The target is an archaeal UPF0147 family protein: MDNTHLKEVIEFLGQLKEDPDMSKRFKEKADQIIVMLSEGSILAVEKALLVLEELNASDLSSYHRTQVWDVISMLESSKTT

The starting antibody Fv, with each chain numbered sequentially, is: VH: QVQLVQSGAEVKKPGSSVKVSCKASGGTFRYMLISWVRQAPGQGLEWMGWIIPVFDSTNYAQKFQGRVIITADESSNTAYMELNSLKSEDTAVYYCAKNMPPTPSGGTGGGLLGFDIWGQGTMVTVSS VL: DIVLTQTPLSLPVSLGDQASISCRSSQSLVNSRGNTLLHWYLQKPGQSPKLLIYKVSNRASGVPDRFSGSGSGTDFTLKISRVEAEDLGVYFCSQTVQPDLITFGAGTKLELK

Backbone model:
Amino acid sequence: MDNTHLKEVIEFLGQLKEDPDMSKRFKEKADQIIVMLSEGSILAVEKALLVLEELNASDLSSYHRTQVWDVISMLESSKTT
Amino acid sequence: QVQLVQSGAEVKKPGSSVKVSCKASGGTFRYMLISWVRQAPGQGLEWMGWIIPVFDSTNYAQKFQGRVIITADESSNTAYMELNSLKSEDTAVYYCAKNMPPTPSGGTGGGLLGFDIWGQGTMVTVSS
Amino acid sequence: DIVLTQTPLSLPVSLGDQASISCRSSQSLVNSRGNTLLHWYLQKPGQSPKLLIYKVSNRASGVPDRFSGSGSGTDFTLKISRVEAEDLGVYFCSQTVQPDLITFGAGTKLELK
């Protein structure tokens, strides 16, 4: 697993948590994902993707949905074997 | 590797509706961000809206709000754009396109990039 | 709405010429992360648009290095160092700073004199 790639995702999630327009539910899930990715288990990326997919339109503005899409895309590209 | 293949040309009467399909092959359809963009004859490009299939989440340009419906079917890897209450000025080539995914050199969370893969286009002609 | 104004609207050239196309934005295209989200496309006759440049200056895959992009904030330029026949067509700039309000310039037609 590319440590530099994951570090960038963790940093960006940390920045998204600080956005005052992000929902409380998103911030809680971002904390979960940061922990999962920091622990570095083999399934961490797959679990993080599942957590992100639980979000929906009521959780995020259209702008924020594109930012979460960016995170999903980065994680998807990193999980290849 | 990724291809977007659209349904064929349509001739429609004013007041009717059209539904154009866009089938993805290659890549992971559910994680794509797919837009619809149209081009009237001899004119420029006009963004209509996008869908993120995994979220079943759409966003529409204000001009088309209430007339356009964008959907996705993950079982067939196909996105759809339906435009209602057609007028002659809706005569255009309709494209589906997907956004380029983030790159490591582009940085995480850097915002939407350009459309890297386009469908072949679908001509919709509205005439009485 | 972010308006993108391209100049010129038509650019007659001879093969081998340098070409320069301008795109000016009504407001900054820099997002909150410091990225400038201005992109360039080429549409050849009878074809779909093709991405040339993303984020001002990054060439898309397979795009020759005779294409270069530059600019900042609101003023952007696409340059072609030596025009080839395959470069003829209409060039569009586009912004994605506002993902709910994506817009394109009106286009610049690169055509033979």

All structures and binding outcomes here are computed predictions, not measurements.

Step 1 is heavy-chain Arg30Gly + Thr58Ser + Asn59Ala + Leu112Phe. In the starting design, the initial reference, Arg30 forms a salt bridge with target Glu53, Leu112 rests on target Thr66 and Trp69, and the other two graze target Arg65 and Ser62. The variant is predicted to bind worse. The salt bridge disappears and Phe112 keeps only Thr66, so either loss may contribute.

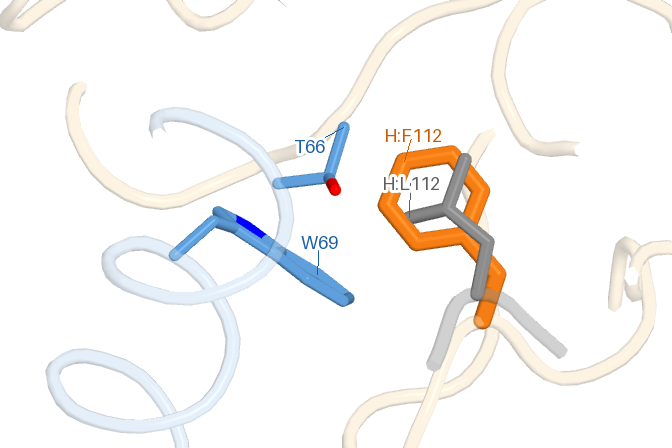
Heavy-chain Leu112Phe beside target Thr66 and Trp69, with the old side chain gray, the new one orange and target residues blue. Only one of the repeated predictions is pictured each time, with dashes for its possible hydrogen bonds; the text follows the consensus of the predictions, so the two can differ.

Step 2 is heavy-chain Tyr31Asn + Leu33Pro + Ser57Tyr + Leu112Glu. Tyr31 contacts target Glu53, Trp69, Ile72 and Glu76, both leucines touch Trp69, and Ser57 hydrogen-bonds to target Arg65. Modelled binding is far weaker than in the reference. No reliable pose emerges, though stripping hydrophobic side chains from around Trp69 is a plausible cause.

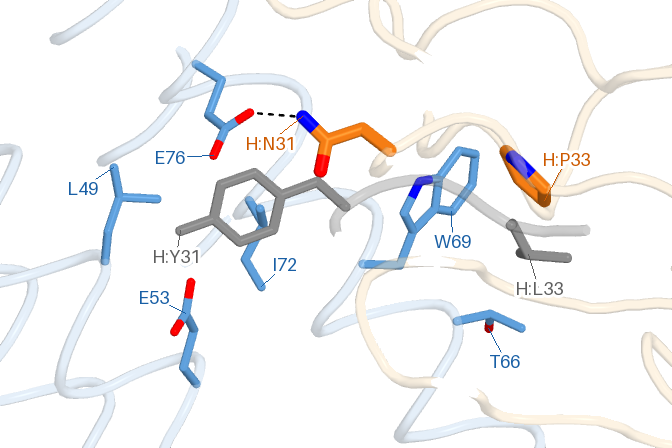
Heavy-chain Tyr31Asn + Leu33Pro with target Glu53, Trp69, Ile72 and Glu76.

Step 3 combines heavy-chain Ile52Leu + Val54Lys + Leu112Thr with light-chain Arg33Tyr. Ile52 touches target Arg65 and Trp69, Val54 target Glu53, Leu112 target Thr66 and Trp69, and Arg33 target Phe12 and Gln15. The predicted outcome is a decline. Leu52 keeps both partners, Lys54 gains a salt bridge to Glu53, and Tyr33 hydrogen-bonds to target Gln67. The smaller Thr112 loses steady contact, which may outweigh those gains.

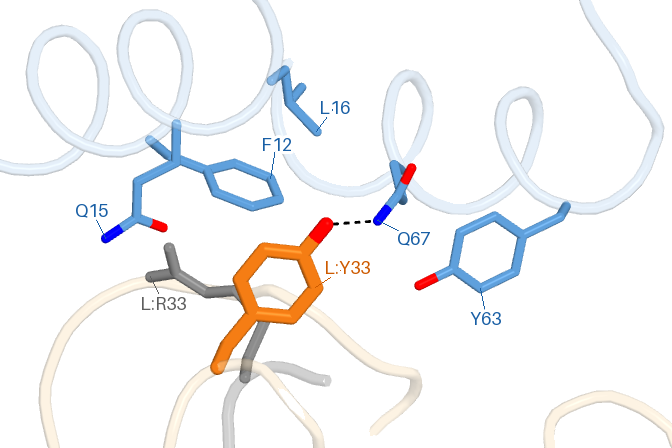
Light-chain Arg33Tyr with target Phe12, Gln15 and Gln67.

Step 4 is heavy-chain Ile52Ser + Phe55Leu + Asn99Asp. Ile52 lies against target Arg65 and Trp69, Phe55 covers target Val68 and Ile72, and Asn99 brushes Trp69. Our computational screen predicts much weaker binding. The antibody cannot be placed with confidence, perhaps because two smaller CDR-H2 side chains leave a hydrophobic helix face poorly covered.

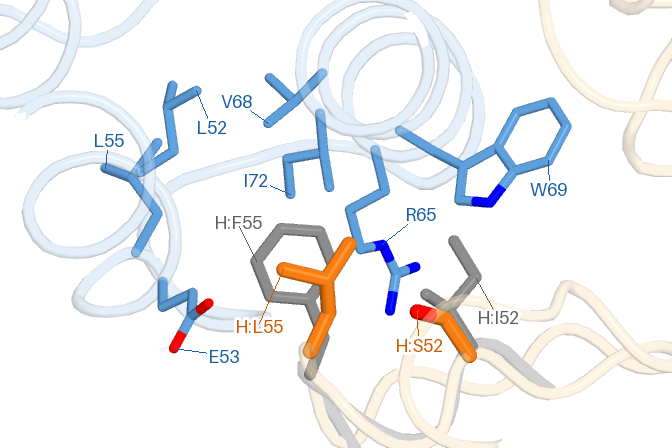
Heavy-chain Ile52Ser + Phe55Leu, superposed on the reference pose, with target Arg65, Val68, Trp69 and Ile72.

Step 5 combines heavy-chain Arg30Gly + Leu33Trp with light-chain Ser32Asn. The original residues contact target Glu53, Trp69 and Tyr63, respectively. The variant is predicted to bind far worse. Its pose is uncertain, but glycine cannot form the salt bridge, and tryptophan may be too bulky beside Trp69.

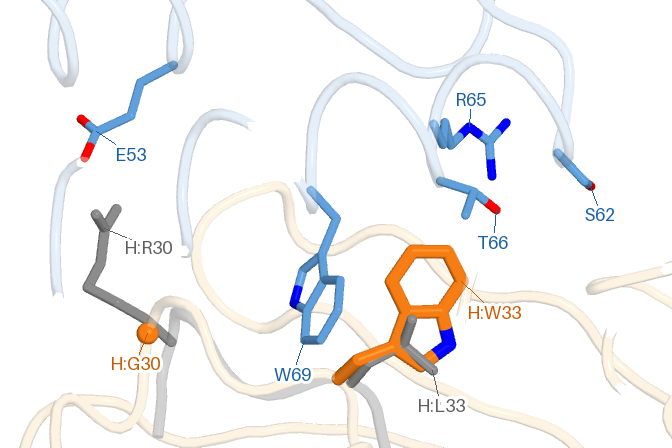
Heavy-chain Arg30Gly + Leu33Trp with target Glu53, Arg65 and Trp69.

Step 6 combines heavy-chain Gly107Pro with light-chain Val30Leu + Arg33Phe. Only Arg33 has steady contacts, lying on target Phe12 and hydrogen-bonding to target Gln15. Computed binding is stronger, and this variant becomes the reference. Phe33 nestles among target Phe12, Gln15, Leu16 and Gln67, a partly hydrophobic patch that probably suits an aromatic ring. Pro107 and Leu30 make no lasting contact but could shape their loops, so credit cannot go to one change.

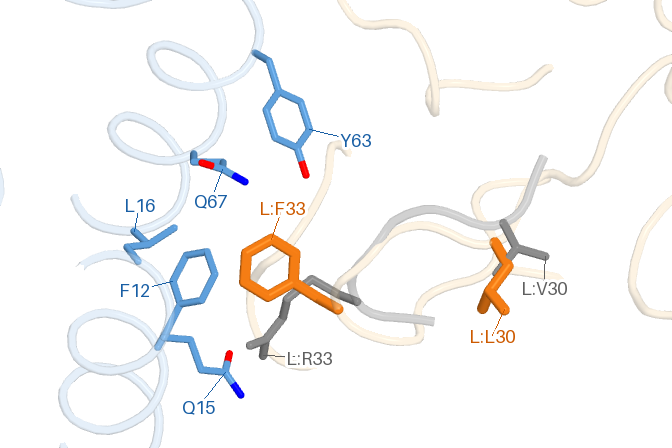
Light-chain Val30Leu + Arg33Phe with target Phe12, Gln15, Leu16 and Gln67.

Step 7 is heavy-chain Ser57Asn + Thr58Ile + Leu112Ile. Ser57 and the Thr58 backbone hydrogen-bond to target Arg65, while Leu112 spans target Thr66 and Trp69. The predicted outcome is a steep decline. Both hydrogen bonds vanish and Ile112 reaches only Thr66, suggesting that side-chain shape matters there as well as hydrophobicity.

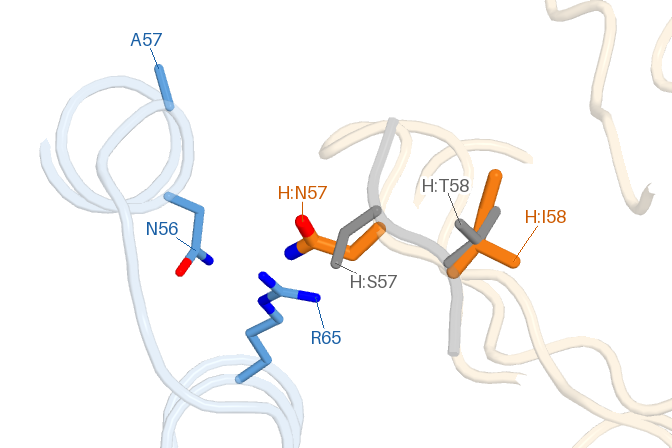
Heavy-chain Ser57Asn + Thr58Ile with target Asn56, Ala57 and Arg65.

Step 8 is heavy-chain Tyr31Trp + Pro104Val + Thr108Lys + Gly110Asp. Tyr31 hydrogen-bonds to target Glu53 and the Gly110 backbone to target Asp70, while Pro104 and Thr108 skim target His5 and Glu8. The screen predicts greatly weakened binding. Trp31 preserves the packing but hydrogen-bonds to target Glu76 instead of Glu53, and Val104 settles on His5. Asp110 loses the backbone bond and may be repelled by Asp70.

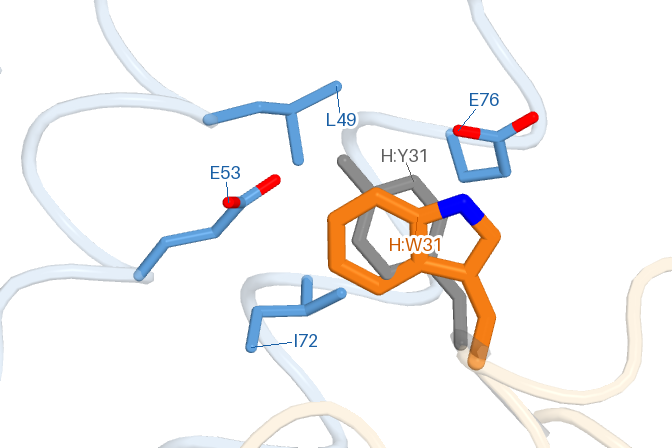
Heavy-chain Tyr31Trp with target Leu49, Glu53, Ile72 and Glu76.

Step 9 is heavy-chain Ser57Ala + Met100Arg + Ser105Thr + Gly106Pro. Ser57 hydrogen-bonds to target Arg65, Met100 grazes target Trp69, and the others have no steady partner. The variant is predicted to bind better and becomes the reference. Although Ala57 gives up the hydrogen bond, Thr105 meets target Thr4 and His5, hydrogen-bonding to the latter. Heavy-chain Pro101 and Pro104 also gain contacts with target Trp69 and Met74. Pro106 may stiffen CDR-H3 in a suitable shape, but its effect is not isolated.

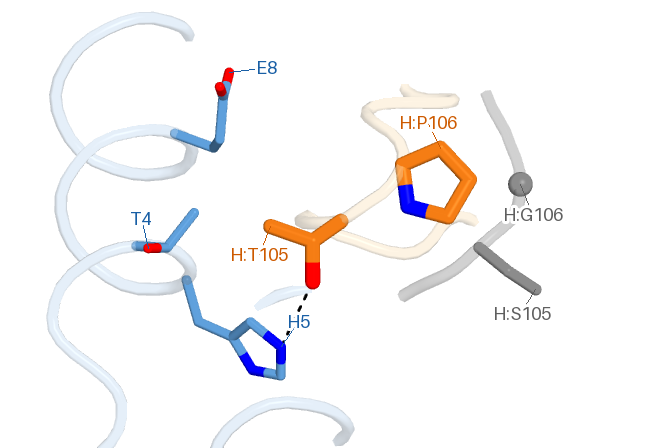
Heavy-chain Ser105Thr + Gly106Pro, with the earlier binder superposed on the new pose, beside target Thr4, His5 and Glu8.

Step 10 combines heavy-chain Val54Leu + Thr105Asn with light-chain Gln98Ser + Asp100Phe. Val54 touches target Glu53, Thr105 holds target Thr4 and His5, Asp100 brushes target Ser62, and Gln98 has no stable contact. Modelled binding is much weaker than in the reference. Leu54 retains Glu53 and Phe100 reaches target Tyr63, but Asn105 disengages and heavy-chain Asn99 and Pro101 lose their packing against target Trp69. These CDR-H3 losses probably dominate.

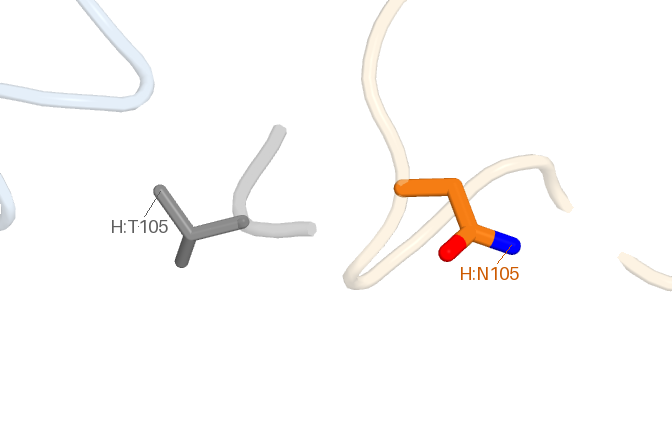
Heavy-chain Thr105Asn, with the earlier binder superposed on the new pose and no target residue near enough to draw.

Step 11 is heavy-chain Leu33Asp + Phe55His + Pro104Thr. Leu33 contacts target Trp69, Phe55 target Glu53, Val68 and Ile72, and Pro104 target His5 and Met74. The expected outcome for binding is a large decline. No dependable pose is found, but all three replacements are more polar and likely fit these largely nonpolar contacts poorly.

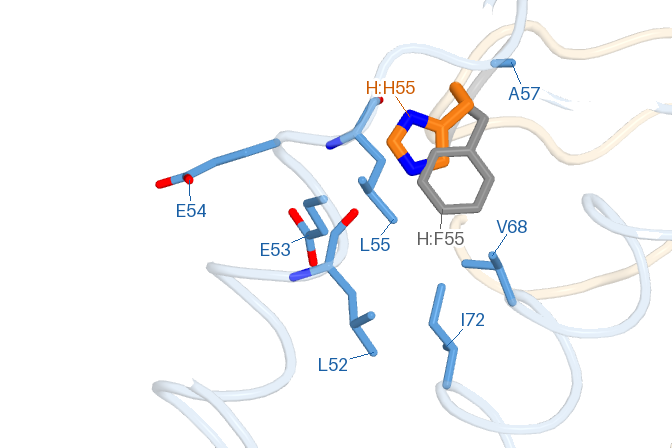
Heavy-chain Phe55His, superposed on the reference pose, with target Glu53, Val68 and Ile72.

Step 12 is heavy-chain Pro101Tyr + Pro104Tyr + Thr105Asn + Leu112Ile. Pro101 and Leu112 both touch target Trp69, while Pro104 and Thr105 share target His5. Our screen predicts far weaker binding. The tyrosines reach target Ser73, Ser77 and Ser78, yet Asn105 again detaches and Ile112 again misses Trp69. The added aromatic surface apparently does not compensate.

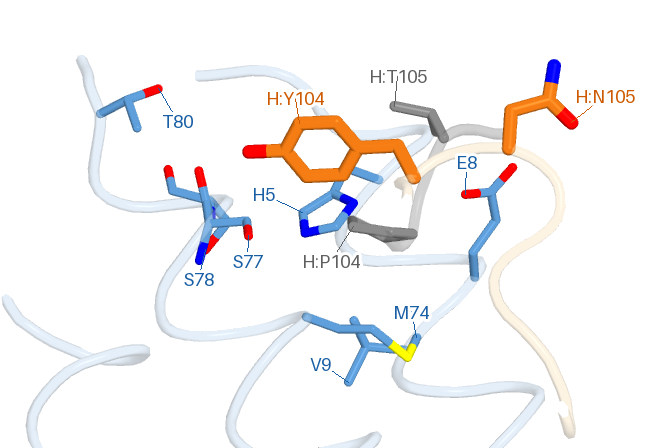
Heavy-chain Pro104Tyr + Thr105Asn with target His5, Met74, Ser77 and Ser78.

Step 13 combines heavy-chain Pro104Tyr + Pro107Gly with light-chain Phe33Arg + Pro99Glu. The heavy-chain prolines touch target His5, Met74 and Glu8, Phe33 covers target Phe12, Leu16 and Gln67, and Pro99 meets target Tyr63 and Thr66. The variant is predicted to bind far worse. Gly107, Arg33 and Glu99 all form new hydrogen bonds, so contacts alone explain little. A looser CDR-H3 and lost packing against Leu16 may contribute.

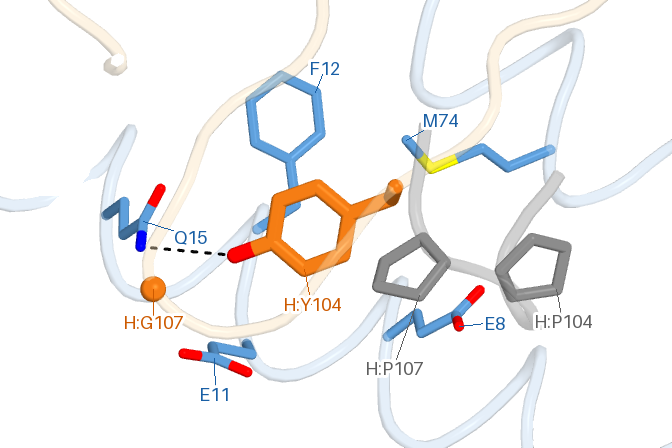
Heavy-chain Pro104Tyr + Pro107Gly, with the earlier binder superposed on the new pose, beside target Glu8, Glu11, Phe12 and Met74.

Step 14 is heavy-chain Trp50Leu + Pro104His + Thr105His. Trp50 lies against target Arg65 and Thr66, and the other two cover target Thr4, His5 and Met74. Computed binding is far weaker than in the reference. Leu50 has no steady contact and both histidines only skim the target, suggesting a cost from lost packing at two sites.

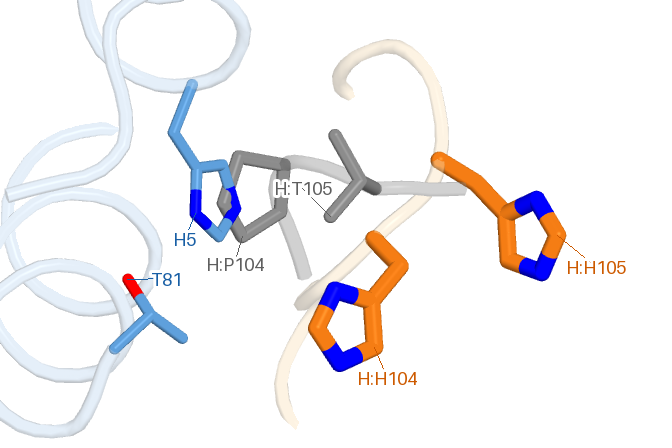
Heavy-chain Pro104His + Thr105His, with the earlier binder superposed on the new pose, beside target His5 and Thr81.

Step 15 is heavy-chain Asn59Tyr + Asn99Ala + Gly111Ala. Asn59 hydrogen-bonds to target Ser62 and Arg65, Asn99 touches target Trp69, and Gly111 grazes target Asp70. The predicted outcome is a sharp decline. Ala99 keeps Trp69 and Tyr59 still touches Ser62, but both hydrogen bonds disappear, as does that from the heavy-chain Thr58 backbone to Arg65. Disruption of this polar network is a likely contributor.

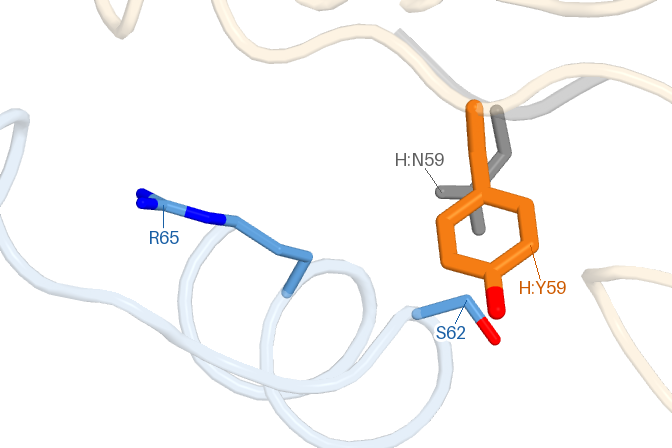
Heavy-chain Asn59Tyr with target Ser62 and Arg65.

The best design overall comes from step 9 and is predicted to bind far better than the start. It carries heavy-chain Ser57Ala + Met100Arg + Ser105Thr + Gly106Pro + Gly107Pro and light-chain Val30Leu + Arg33Phe.

Its sequence is: VH: QVQLVQSGAEVKKPGSSVKVSCKASGGTFRYMLISWVRQAPGQGLEWMGWIIPVFDATNYAQKFQGRVIITADESSNTAYMELNSLKSEDTAVYYCAKNRPPTPTPPTGGGLLGFDIWGQGTMVTVSS VL: DIVLTQTPLSLPVSLGDQASISCRSSQSLLNSFGNTLLHWYLQKPGQSPKLLIYKVSNRASGVPDRFSGSGSGTDFTLKISRVEAEDLGVYFCSQTVQPDLITFGAGTKLELK

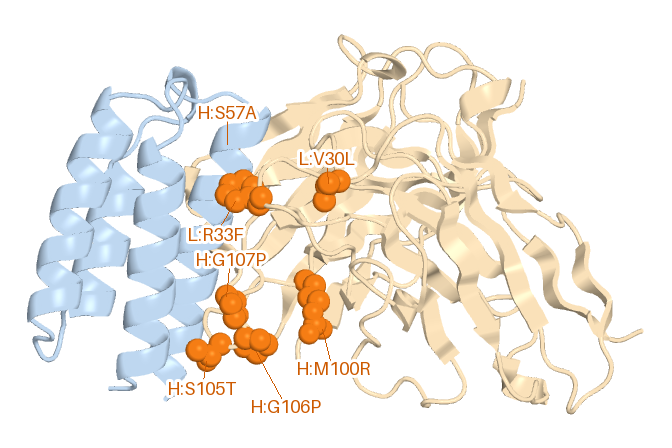
The whole final complex, with the target pale blue, the binder pale orange and side chains that differ from the start as orange spheres.

Because every step groups several changes, preferences at single positions remain inferences. The predictions favor close hydrophobic packing around target Trp69 by heavy-chain Leu33, Ile52, Pro101, Pro102 and Leu112, flanked by aromatic heavy-chain Tyr31, Trp50 and Phe55. Around this core they favor matched polar groups on the heavy chain: Arg30 and Tyr31 for target Glu53, Asn59 for target Ser62 and Arg65, and the Gly110 backbone for target Asp70. They also favor a proline-rich CDR-H3 presenting Thr105 to target Thr4 and His5, and light-chain Phe33 against target Phe12 and Leu16. They disfavor shrinking or polarizing the core side chains, placing an acid beside target Asp70, and replacing heavy-chain Leu112 or Thr105, even with residues of similar size.